# Reading a Binding Site One Substitution at a Time

A methionine sits in a loop beside two glycines, its long, oily side chain offered to any partner that can cover it. That loop belongs to a DUF1579 domain-containing protein from unclassified Planctomycetota, and the sequence shown may be one domain of it. The partner is a 65-residue minibinder.

Target sequence: MDSHMPAPGPLHQRLGALTGHWAGPEHMQPSPWSPEPQTRRGAIRGRMLDGFFVITEYEQTDDSGAVTFRGHGVYSVDPETDECLMYWFDSMGGKGGTARGGFDGNRLVFENSSPMGKHRYAYTFEDGLTVFEMAMAPEGGEWTTLMRGEYAAVD

Starting binder sequence: MKKKPKTVFDRIADMVKDMDKEELRKLLDESGPFGFFLLELIVPPLSGKYKGMTAFELARYLRSN

Folding the sequences together gives this model.
């Protein structure tokens, strides 16, 4: 009989898809008051901490190469529910944020809610490409993708 | 006069246009990882002293005294 010791499991291993160095273009959804397409670049660096946590550092840059935003993410698995967890902190300050979710095939989807409605943060893992999409659904409304990033592996 | 269907952006603008500083700060704090992109969505429809701020500047303002 195995002793009862805490150890990382298969879901923790699957979160390893977030590790490594990834970079690429990011596209904001045009809006009625900003109808011109906007693109920026993002870079994500992820590492595993003891098999339990993926820790990411994110930088966004504008066309001049200036850093416009920094983020820090921590991803893990809730041992009581087997849900995936996302903790996020960034250069906008405040007390950070969380979301919960899990895998659906090759897609890792997190959701949370606010007075604005439901929010979704989805990573799709393909060979050599990671796609990130952020979407919102207002109460009684349909999902709309608001931002999409397409990141290639960087050596 | 022709009416356009409301978009998600119109709904966001309608929700936030009457919020005061404290309400906006609370919304930002409760938006979790969405907060950064929320600020970028709401800066243009806000009027008065917020107009023209970057998302970064607005976040700092909302968290100041």
């Amino acid at each position: 009989m195995d002793s009862h010791m805490p150890a990382p499991g298969p879901l923790h291993q699957r979160l390893g898809a977030l590790t490594g160095h990834w970079a690429g273009p990011e596209h904001m959804q045009p809006s009625p008051w900003s109808p011109e397409p906007q693109t920026r670049r993002g870079a994500i660096r992820g590492r595993m901490l003891d098999g339990f946590f993926v820790i990411t550092e994110y930088e966004q840059t504008d066309d001049s190469g200036a850093v416009t935003f920094r983020g820090h993410g921590v991803y893990s698995v809730d041992p009581e529910t087997d849900e995936c967890l996302m903790y996020w902190f960034d250069s906008m300050g405040g007390k950070g944020g969380t979301a919960r979710g899990g895998f659906d095939g090759n897609r890792l989807v997190f959701e949370n809610s606010s007075p604005m409605g439901k929010h979704r943060y989805a990573y799709t893992f393909e060979d050599g490409l990671t796609v990130f999409e952020m979407a919102m659904a207002p109460e009684g409304g349909e999902w709309t993708t608001l931002m999409r990033g397409e990141y290639a592996a960087v050596d | 006069m022709k009416k356009k269907p409301k978009t998600v952006f119109d709904r966001i603008a309608d929700m936030v246009k009457d919020m005061d500083k404290e309400e906006l700060r609370k919304l930002l704090d409760e938006s979790g990882p969405f907060g950064f992109f929320l600020l970028e969505l709401i800066v243009p429809p806000l009027s008065g002293k917020y107009k023209g701020m970057t998302a970064f500047e607005l976040a700092r303002y909302l968290r100041s005294n």

The methionine is the target's M92. Around it lie more greasy residues, including F69, W33, M116, M134 and M136, along with polar ones such as Q60, D90 and S31. The starting binder covers this surface with four helices: F9 in helix 1 lies against the target's W33 and its neighbors, F34 and F36 in helix 3 reach M134 and M92, and helix 4 borders M92.

Every structure and every binding outcome here is computed; none has been measured. Each variant is compared with the template, meaning the best design so far. A substitution is carried forward only when its variant becomes the new template.

## 1. M15Y and F34Y

Is it correct to say that the M15Y, F34Y variant outperforms the template in binding the target?

Result: Incorrect; it is predicted to underperform, and the template stays. In helix 1, Y15 still covers the target's M116 and adds P115. In helix 3, F34 touches H119, Y121, M134, M136 and L146; Y34 gives up M136 and L146 and gains M116. A polar hydroxyl may suit that oily pocket poorly, though the pair can't be separated here.

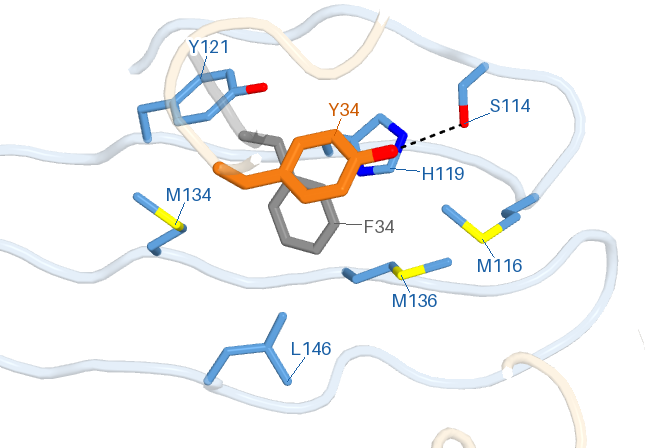
F34Y, with the old side chain gray, the new one orange and target residues including H119, Y121, M134 and M136 blue. Here and below, any dashes link polar atoms that lie close in one sampled model; the discussion ignores those that don't recur across predictions.

## 2. F9L and L27P

Should we worry that F9L with L27P might wreck binding?

Result: Yes, binding is predicted to worsen greatly, so neither is kept. F9 lies across the target's Q29, P30, S31, P32, W33 and L146, while L27, in helix 2, covers P115 and M116. The variant's placement is too uncertain to read new contacts. Proline often disrupts helices, and leucine is smaller than phenylalanine; either could contribute.

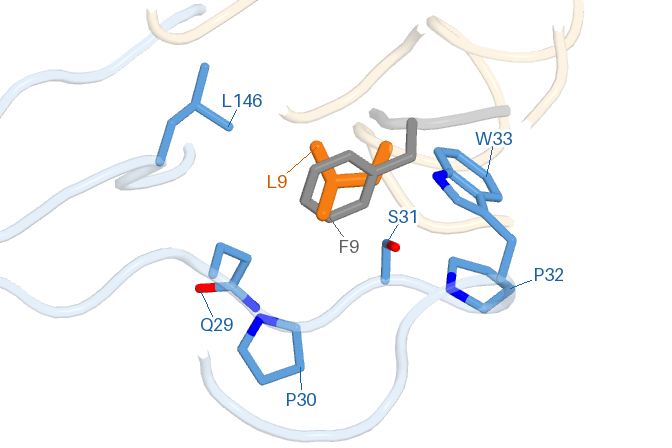
F9L beside the target's P30, P32, W33 and L146.

## 3. G32Q

Is there any binding benefit from G32Q?

Result: No predicted benefit, no harm; the template is unchanged. G32 sits in the loop before helix 3, just brushing the target's G97, T98 and N112. The Q32 side chain hydrogen-bonds to D90 and to the backbone of G93 and G96, while the binder's own backbone here bonds to N112. The contacts don't explain why so many new bonds bring no gain.

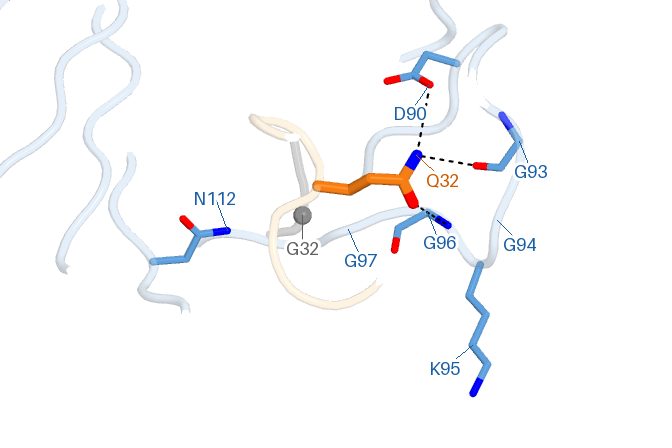
G32Q beside the target's D90, G93, G96 and N112.

## 4. F9K

Will the target be bound less tightly after F9K?

Result: Yes, less tightly, according to the prediction, and F9 stays. This substitution stands alone, so the loss belongs to it. The phenylalanine's broad contact with the target's P30, P32, W33 and L146 is no longer reliably modelled. A likely reason is that lysine brings a charge to a place that favors an oily ring.

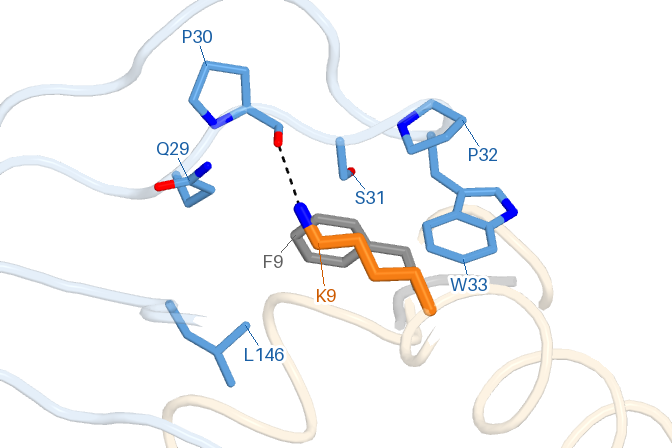
F9K beside the target's P30, P32, W33 and L146.

## 5. F36I and A59Y

Is it correct to say that the F36I, A59Y variant outperforms the template?

Result: Incorrect; it is predicted to be weaker, and the template remains. F36 in helix 3 covers the target's F69 and M92, and A59 in helix 4 also rests on M92. The new pose is too unsure to show what replaces those contacts. Isoleucine lacks the aromatic ring, and tyrosine is much bulkier than alanine, but their shares of the blame are unknown.

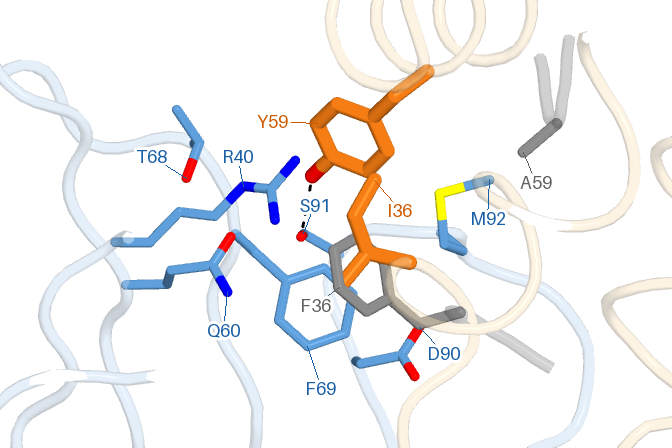
F36I and A59Y near the target's F69, S91 and M92.

## 6. S31T and F36L

Could S31T with F36L wreck binding?

Result: No, the prediction leaves binding about where it was, and neither substitution is adopted. L36 keeps the target's F69 and M92, which may be why it is tolerated. T31, in the loop before helix 3, only grazes its surroundings, including S114 and M116. Elsewhere, F9 loses P30.

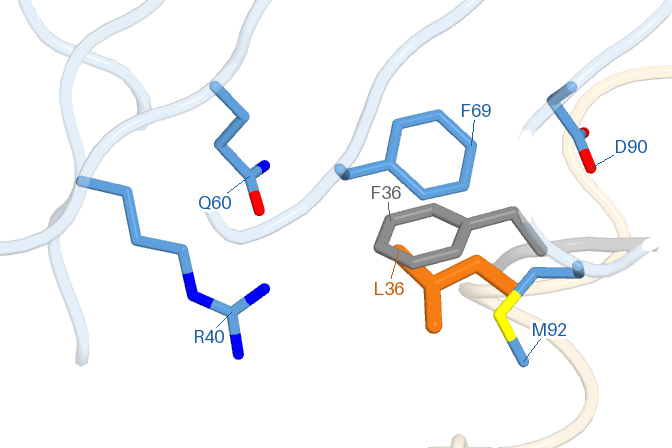
F36L beside the target's F69 and M92.

## 7. F9D, R11E, E30M and F36Q

Is there any binding benefit from combining F9D, R11E, E30M and F36Q?

Result: None; the combination is predicted to be a serious liability, and the template stands. In the template, F9 and F36 cover oily target residues, R11 lies on P138, and E30 skirts S113, S114 and P115. No trustworthy contacts survive in the variant. Replacing two aromatic rings with polar side chains plausibly hurts, but four changes arrived together.

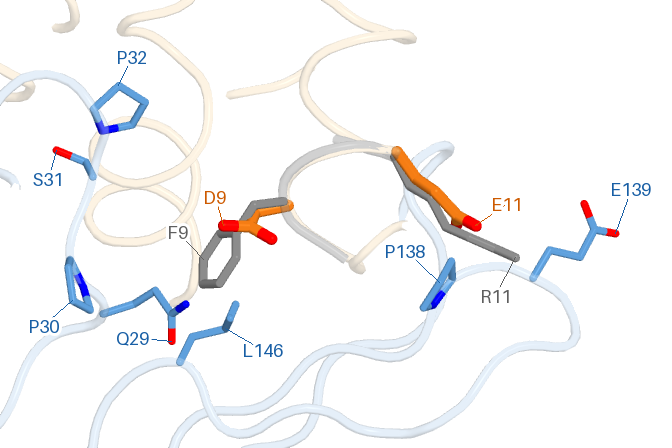
F9D and R11E near the target's P30, P32, P138 and L146.

## 8. M15Y and F56M

Will the target be bound less tightly after M15Y and F56M?

Result: No, more tightly, by prediction. Both are carried forward. Y15 again covers the target's P115 and M116, so this tyrosine is acceptable in at least this company. In helix 4, F56 touches S91 and M92; M56 keeps M92 and trades S91 for T68. Methionine's slim, oily chain may fit well there, though the gain belongs to the pair.

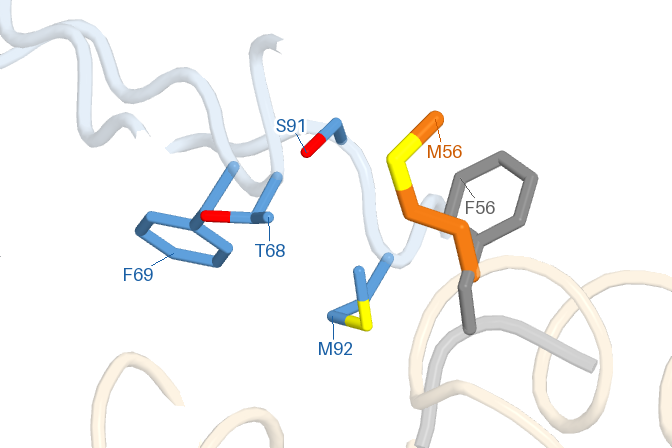
F56M beside the target's T68, S91 and M92.

## 9. R11L, L39M, M56L and A59K

Is it correct to say that the R11L, L39M, M56L, A59K variant outperforms the new template?

Result: Incorrect; it is predicted to underperform, and nothing is kept. L11 holds the target's P138, M39 gains M92, and K59 stays on M92. L56, however, loses its steady hold on T68 and M92. Leucine's shorter reach could matter, but the grouping hides which substitution costs most.

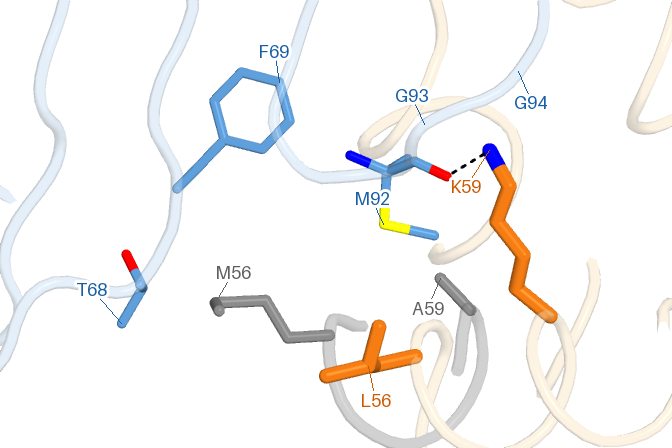
M56L and A59K near the target's T68, F69 and M92.

## 10. L39E and I42V

Should we worry about L39E with I42V?

Result: Yes, binding is predicted to worsen greatly, and the template is retained. Both sit in helix 3. L39 skims the target's M92, whereas E39 forms a salt bridge with the target's R40. V42 loses I42's light touch on W33, and F36 lets go of M92. The new salt bridge evidently doesn't rescue the pair; a charge beside oily M92 may be costly.

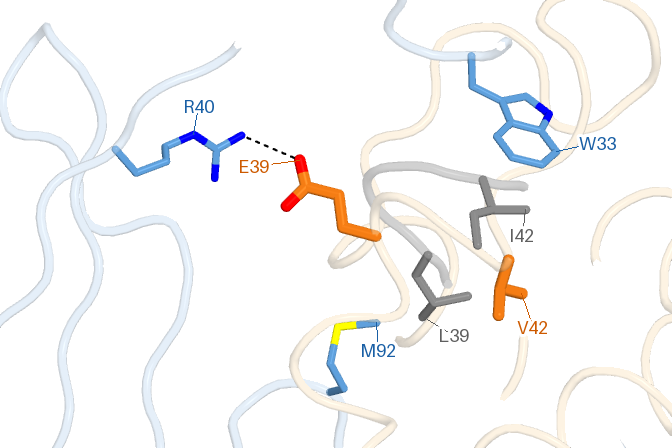
L39E and I42V near the target's W33, R40 and M92.

## 11. R11F

Is there any binding benefit from R11F?

Result: Yes, a predicted benefit, and F11 joins the template. With only one change, the credit is clear. In helix 1, R11 rests on the target's P138 alone; F11 covers M116, M136 and P138. An uncharged aromatic ring probably suits this oily patch better than arginine. F9, L27 and E30 also gain proline contacts.

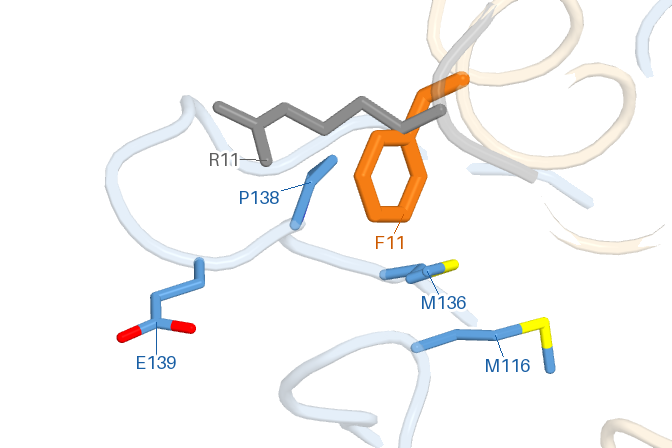
R11F beside the target's M116, M136 and P138.

## 12. F11Y and A55V

Will the target be bound less tightly after F11Y and A55V?

Result: Yes, less tightly, the model predicts, so F11 and A55 stay. Y11 keeps the target's M116, M136 and P138 and even adds a side-chain hydrogen bond to the backbone of M116. V55, in helix 4, merely grazes M92, which A55 had covered, and M56 loses T68. The bulkier valine may disturb helix 4, but the pair isn't separated.

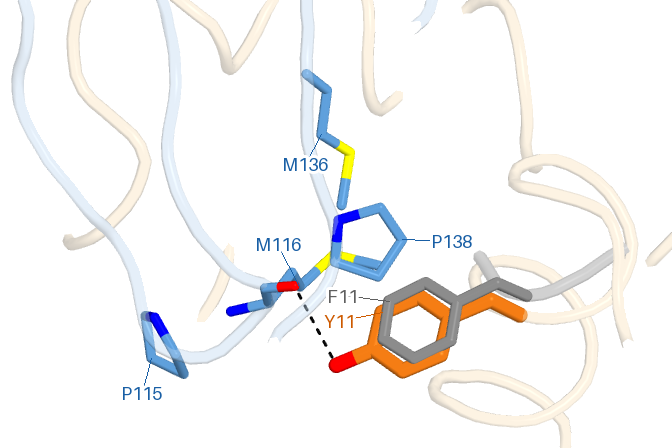
F11Y beside the target's P115, M116, M136 and P138.

## 13. S47K

Is it correct to say that the S47K variant outperforms the template?

Result: Incorrect; it is predicted to be weaker, and S47 remains. This loop residue has no steady contact with the target before or after. Elsewhere, P44 gains W33, while L41 loses M28 and A55 loses M92. These shifts don't clearly explain the result.

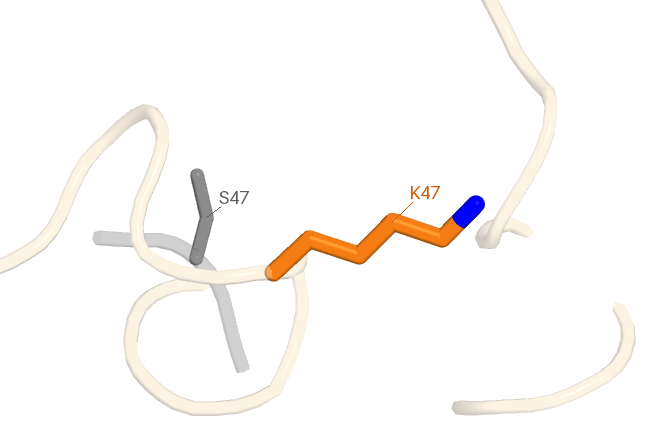
S47K, with no target residue close enough to be drawn.

## 14. P44E and P45A

Might P44E with P45A wreck binding?

Result: No, the pair is predicted to enhance it, and both are carried forward. At the start of this stretch of helix 3, P44 has no steady contact; E44 hydrogen-bonds to the target's S31 and Q38 and lies on S34. A45 keeps P45's contact with W33. A charged side chain seems at home among these polar neighbors, although the two changes share the credit.

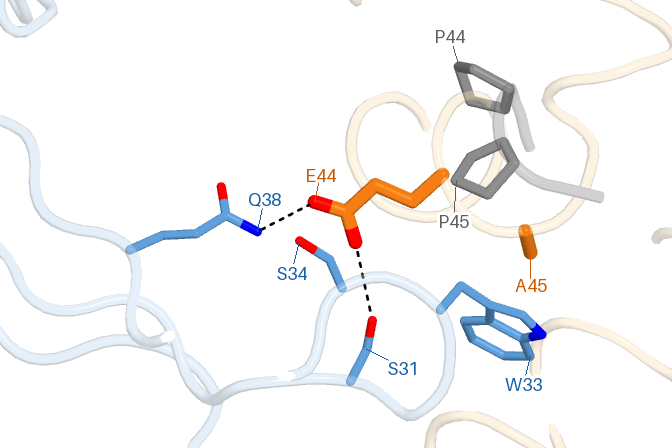
P44E and P45A, with the old binder laid onto the new pose, near the target's S31, W33, S34 and Q38.

## 15. G32Q, F36Y, E40K and S47K

Is there any binding benefit from G32Q, F36Y, E40K and S47K together?

Result: Yes, a predicted benefit, and all four enter the template. Q32 bonds to the target's D90, and Y36 keeps Q60, F69 and M92 while adding a hydrogen bond to Q60. The binder's K40 gives up E40's salt bridge with the target's R40, but covers M28 and bonds to Q38. K47 just reaches W33. Tyrosine's mix of ring and hydroxyl plausibly suits position 36, yet the gain belongs to the group.

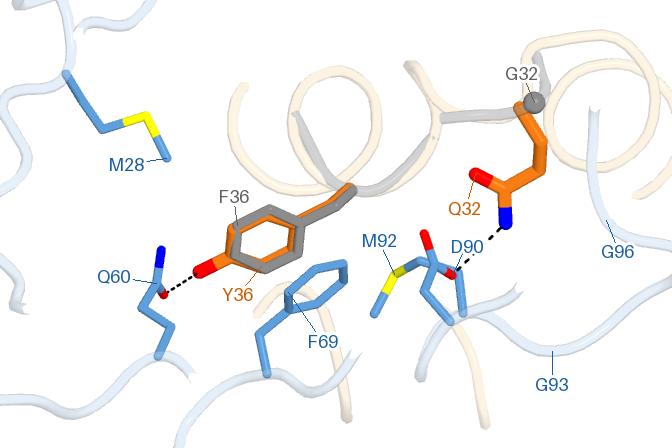
G32Q and F36Y near the target's Q60, F69, D90 and M92.

## 16. E30S, F34M, Y36V and A59Y

Will the target be bound less tightly after E30S, F34M, Y36V and A59Y?

Result: Yes, far less tightly, by prediction, and none is kept. M34 loses the target's M116, M136 and L146; V36 holds F69 and M92 but loses Q60 entirely. S30 only skirts P115. Y59 adds a bond to the backbone of M92, which doesn't offset the rest. Losing two aromatic side chains is a plausible cause, not an isolated one.

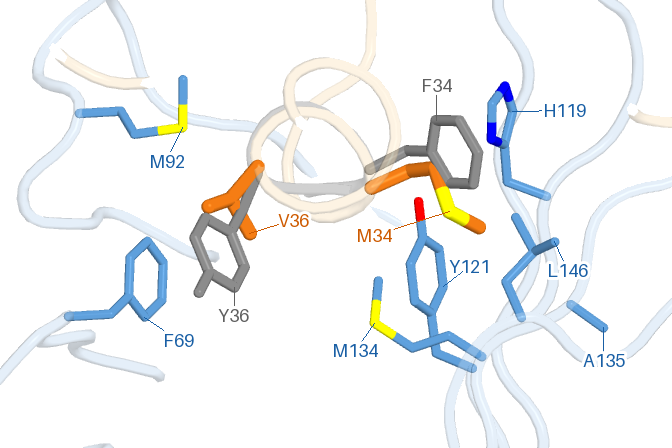
F34M and Y36V near the target's F69, M92, Y121 and M134.

## 17. I12R and L39M

Is it correct to say that the I12R, L39M variant outperforms the template?

Result: Incorrect; it is predicted to underperform, and the template holds. In helix 1, I12 covers the target's M116 and M136; R12 keeps M116, loses M136 and reaches W33. M39 stays on M92 just as L39 does. A positive charge among methionines may be unwelcome, though the pair came together.

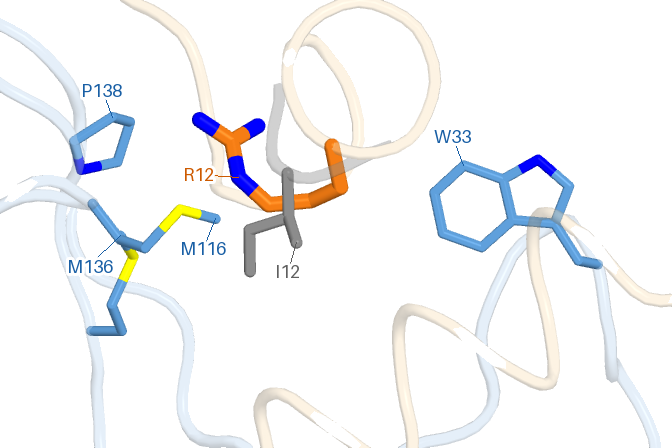
I12R beside the target's W33, M116 and M136.

## 18. E30M, Y36D, E44R and K47L

Should we worry about E30M, Y36D, E44R and K47L?

Result: Yes, a large predicted loss, and the template is unchanged. D36 drops every contact Y36 made with the target's Q60, F69 and M92. R44 loses S31 and S34, L47 no longer reaches W33, and M30 still covers P115. A small, charged aspartate can't replace an aromatic ring's oily surface, which probably contributes.

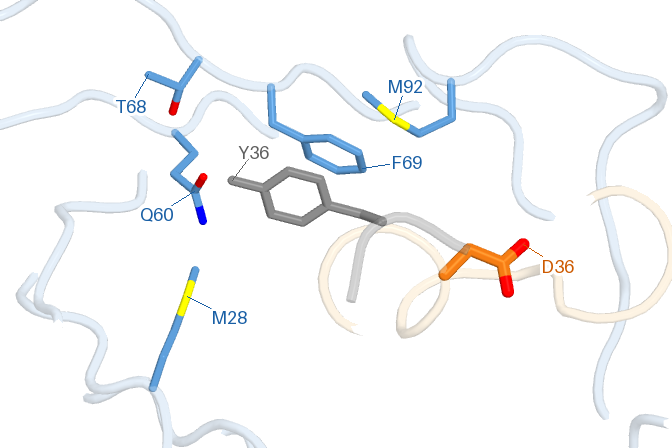
Y36D beside the target's Q60, F69 and M92.

## 19. G35A

Is there any binding benefit from G35A?

Result: None; it is a predicted liability, and G35 stays. This substitution is alone, so the loss is its own. Position 35, in helix 3, only brushes the target's M92 either way. Next door, F34 loses M116 and its backbone hydrogen bond to Y121, and K40 loses Q38. Even one added methyl group may be too much here.

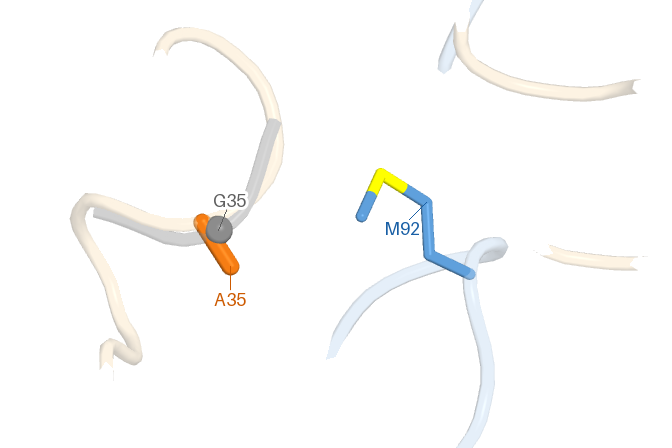
G35A beside the target's M92.

## What this target wants from a binder

The best design is the template from trial 15, which is predicted to bind far better than the starting binder.

Final binder sequence: MKKKPKTVFDFIADYVKDMDKEELRKLLDESQPFGYFLLKLIVEALKGKYKGMTAMELARYLRSN

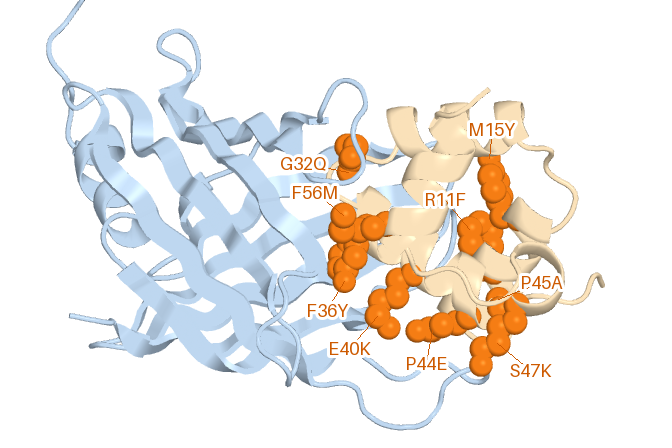
The whole final complex, target pale blue and binder pale orange, with side chains that differ from the start as orange spheres.

The predictions favor an oily, largely aromatic core. Position 9 wants phenylalanine over the target's W33 loop: lysine alone hurts, and leucine and aspartate appear only in badly losing groups. Position 11 wants phenylalanine over M116, M136 and P138, clearly better than arginine. Position 34 should probably stay phenylalanine, since tyrosine and methionine both came in losing groups. Position 12 likely prefers isoleucine to arginine.

Around M92, position 36 seems best as tyrosine, which adds Q60; leucine was tolerated, while isoleucine, valine, glutamine and aspartate all appeared in losing company. Methionine at 56 and leucine at 39 look sensible, and a charge at 39 looks risky. Keep glycine at 35.

Polar side chains belong at the rim: glutamine at 32 toward D90, lysine at 40 toward Q38, and glutamate at 44 toward S31. Their value is less certain, because glutamine alone was neutral and the others came in groups. Lysine at 47 hurt alone but sits in the winning set, so context matters. Above all, avoid trading oily contact for a new hydrogen bond or salt bridge: several variants gained one and were still predicted to bind worse.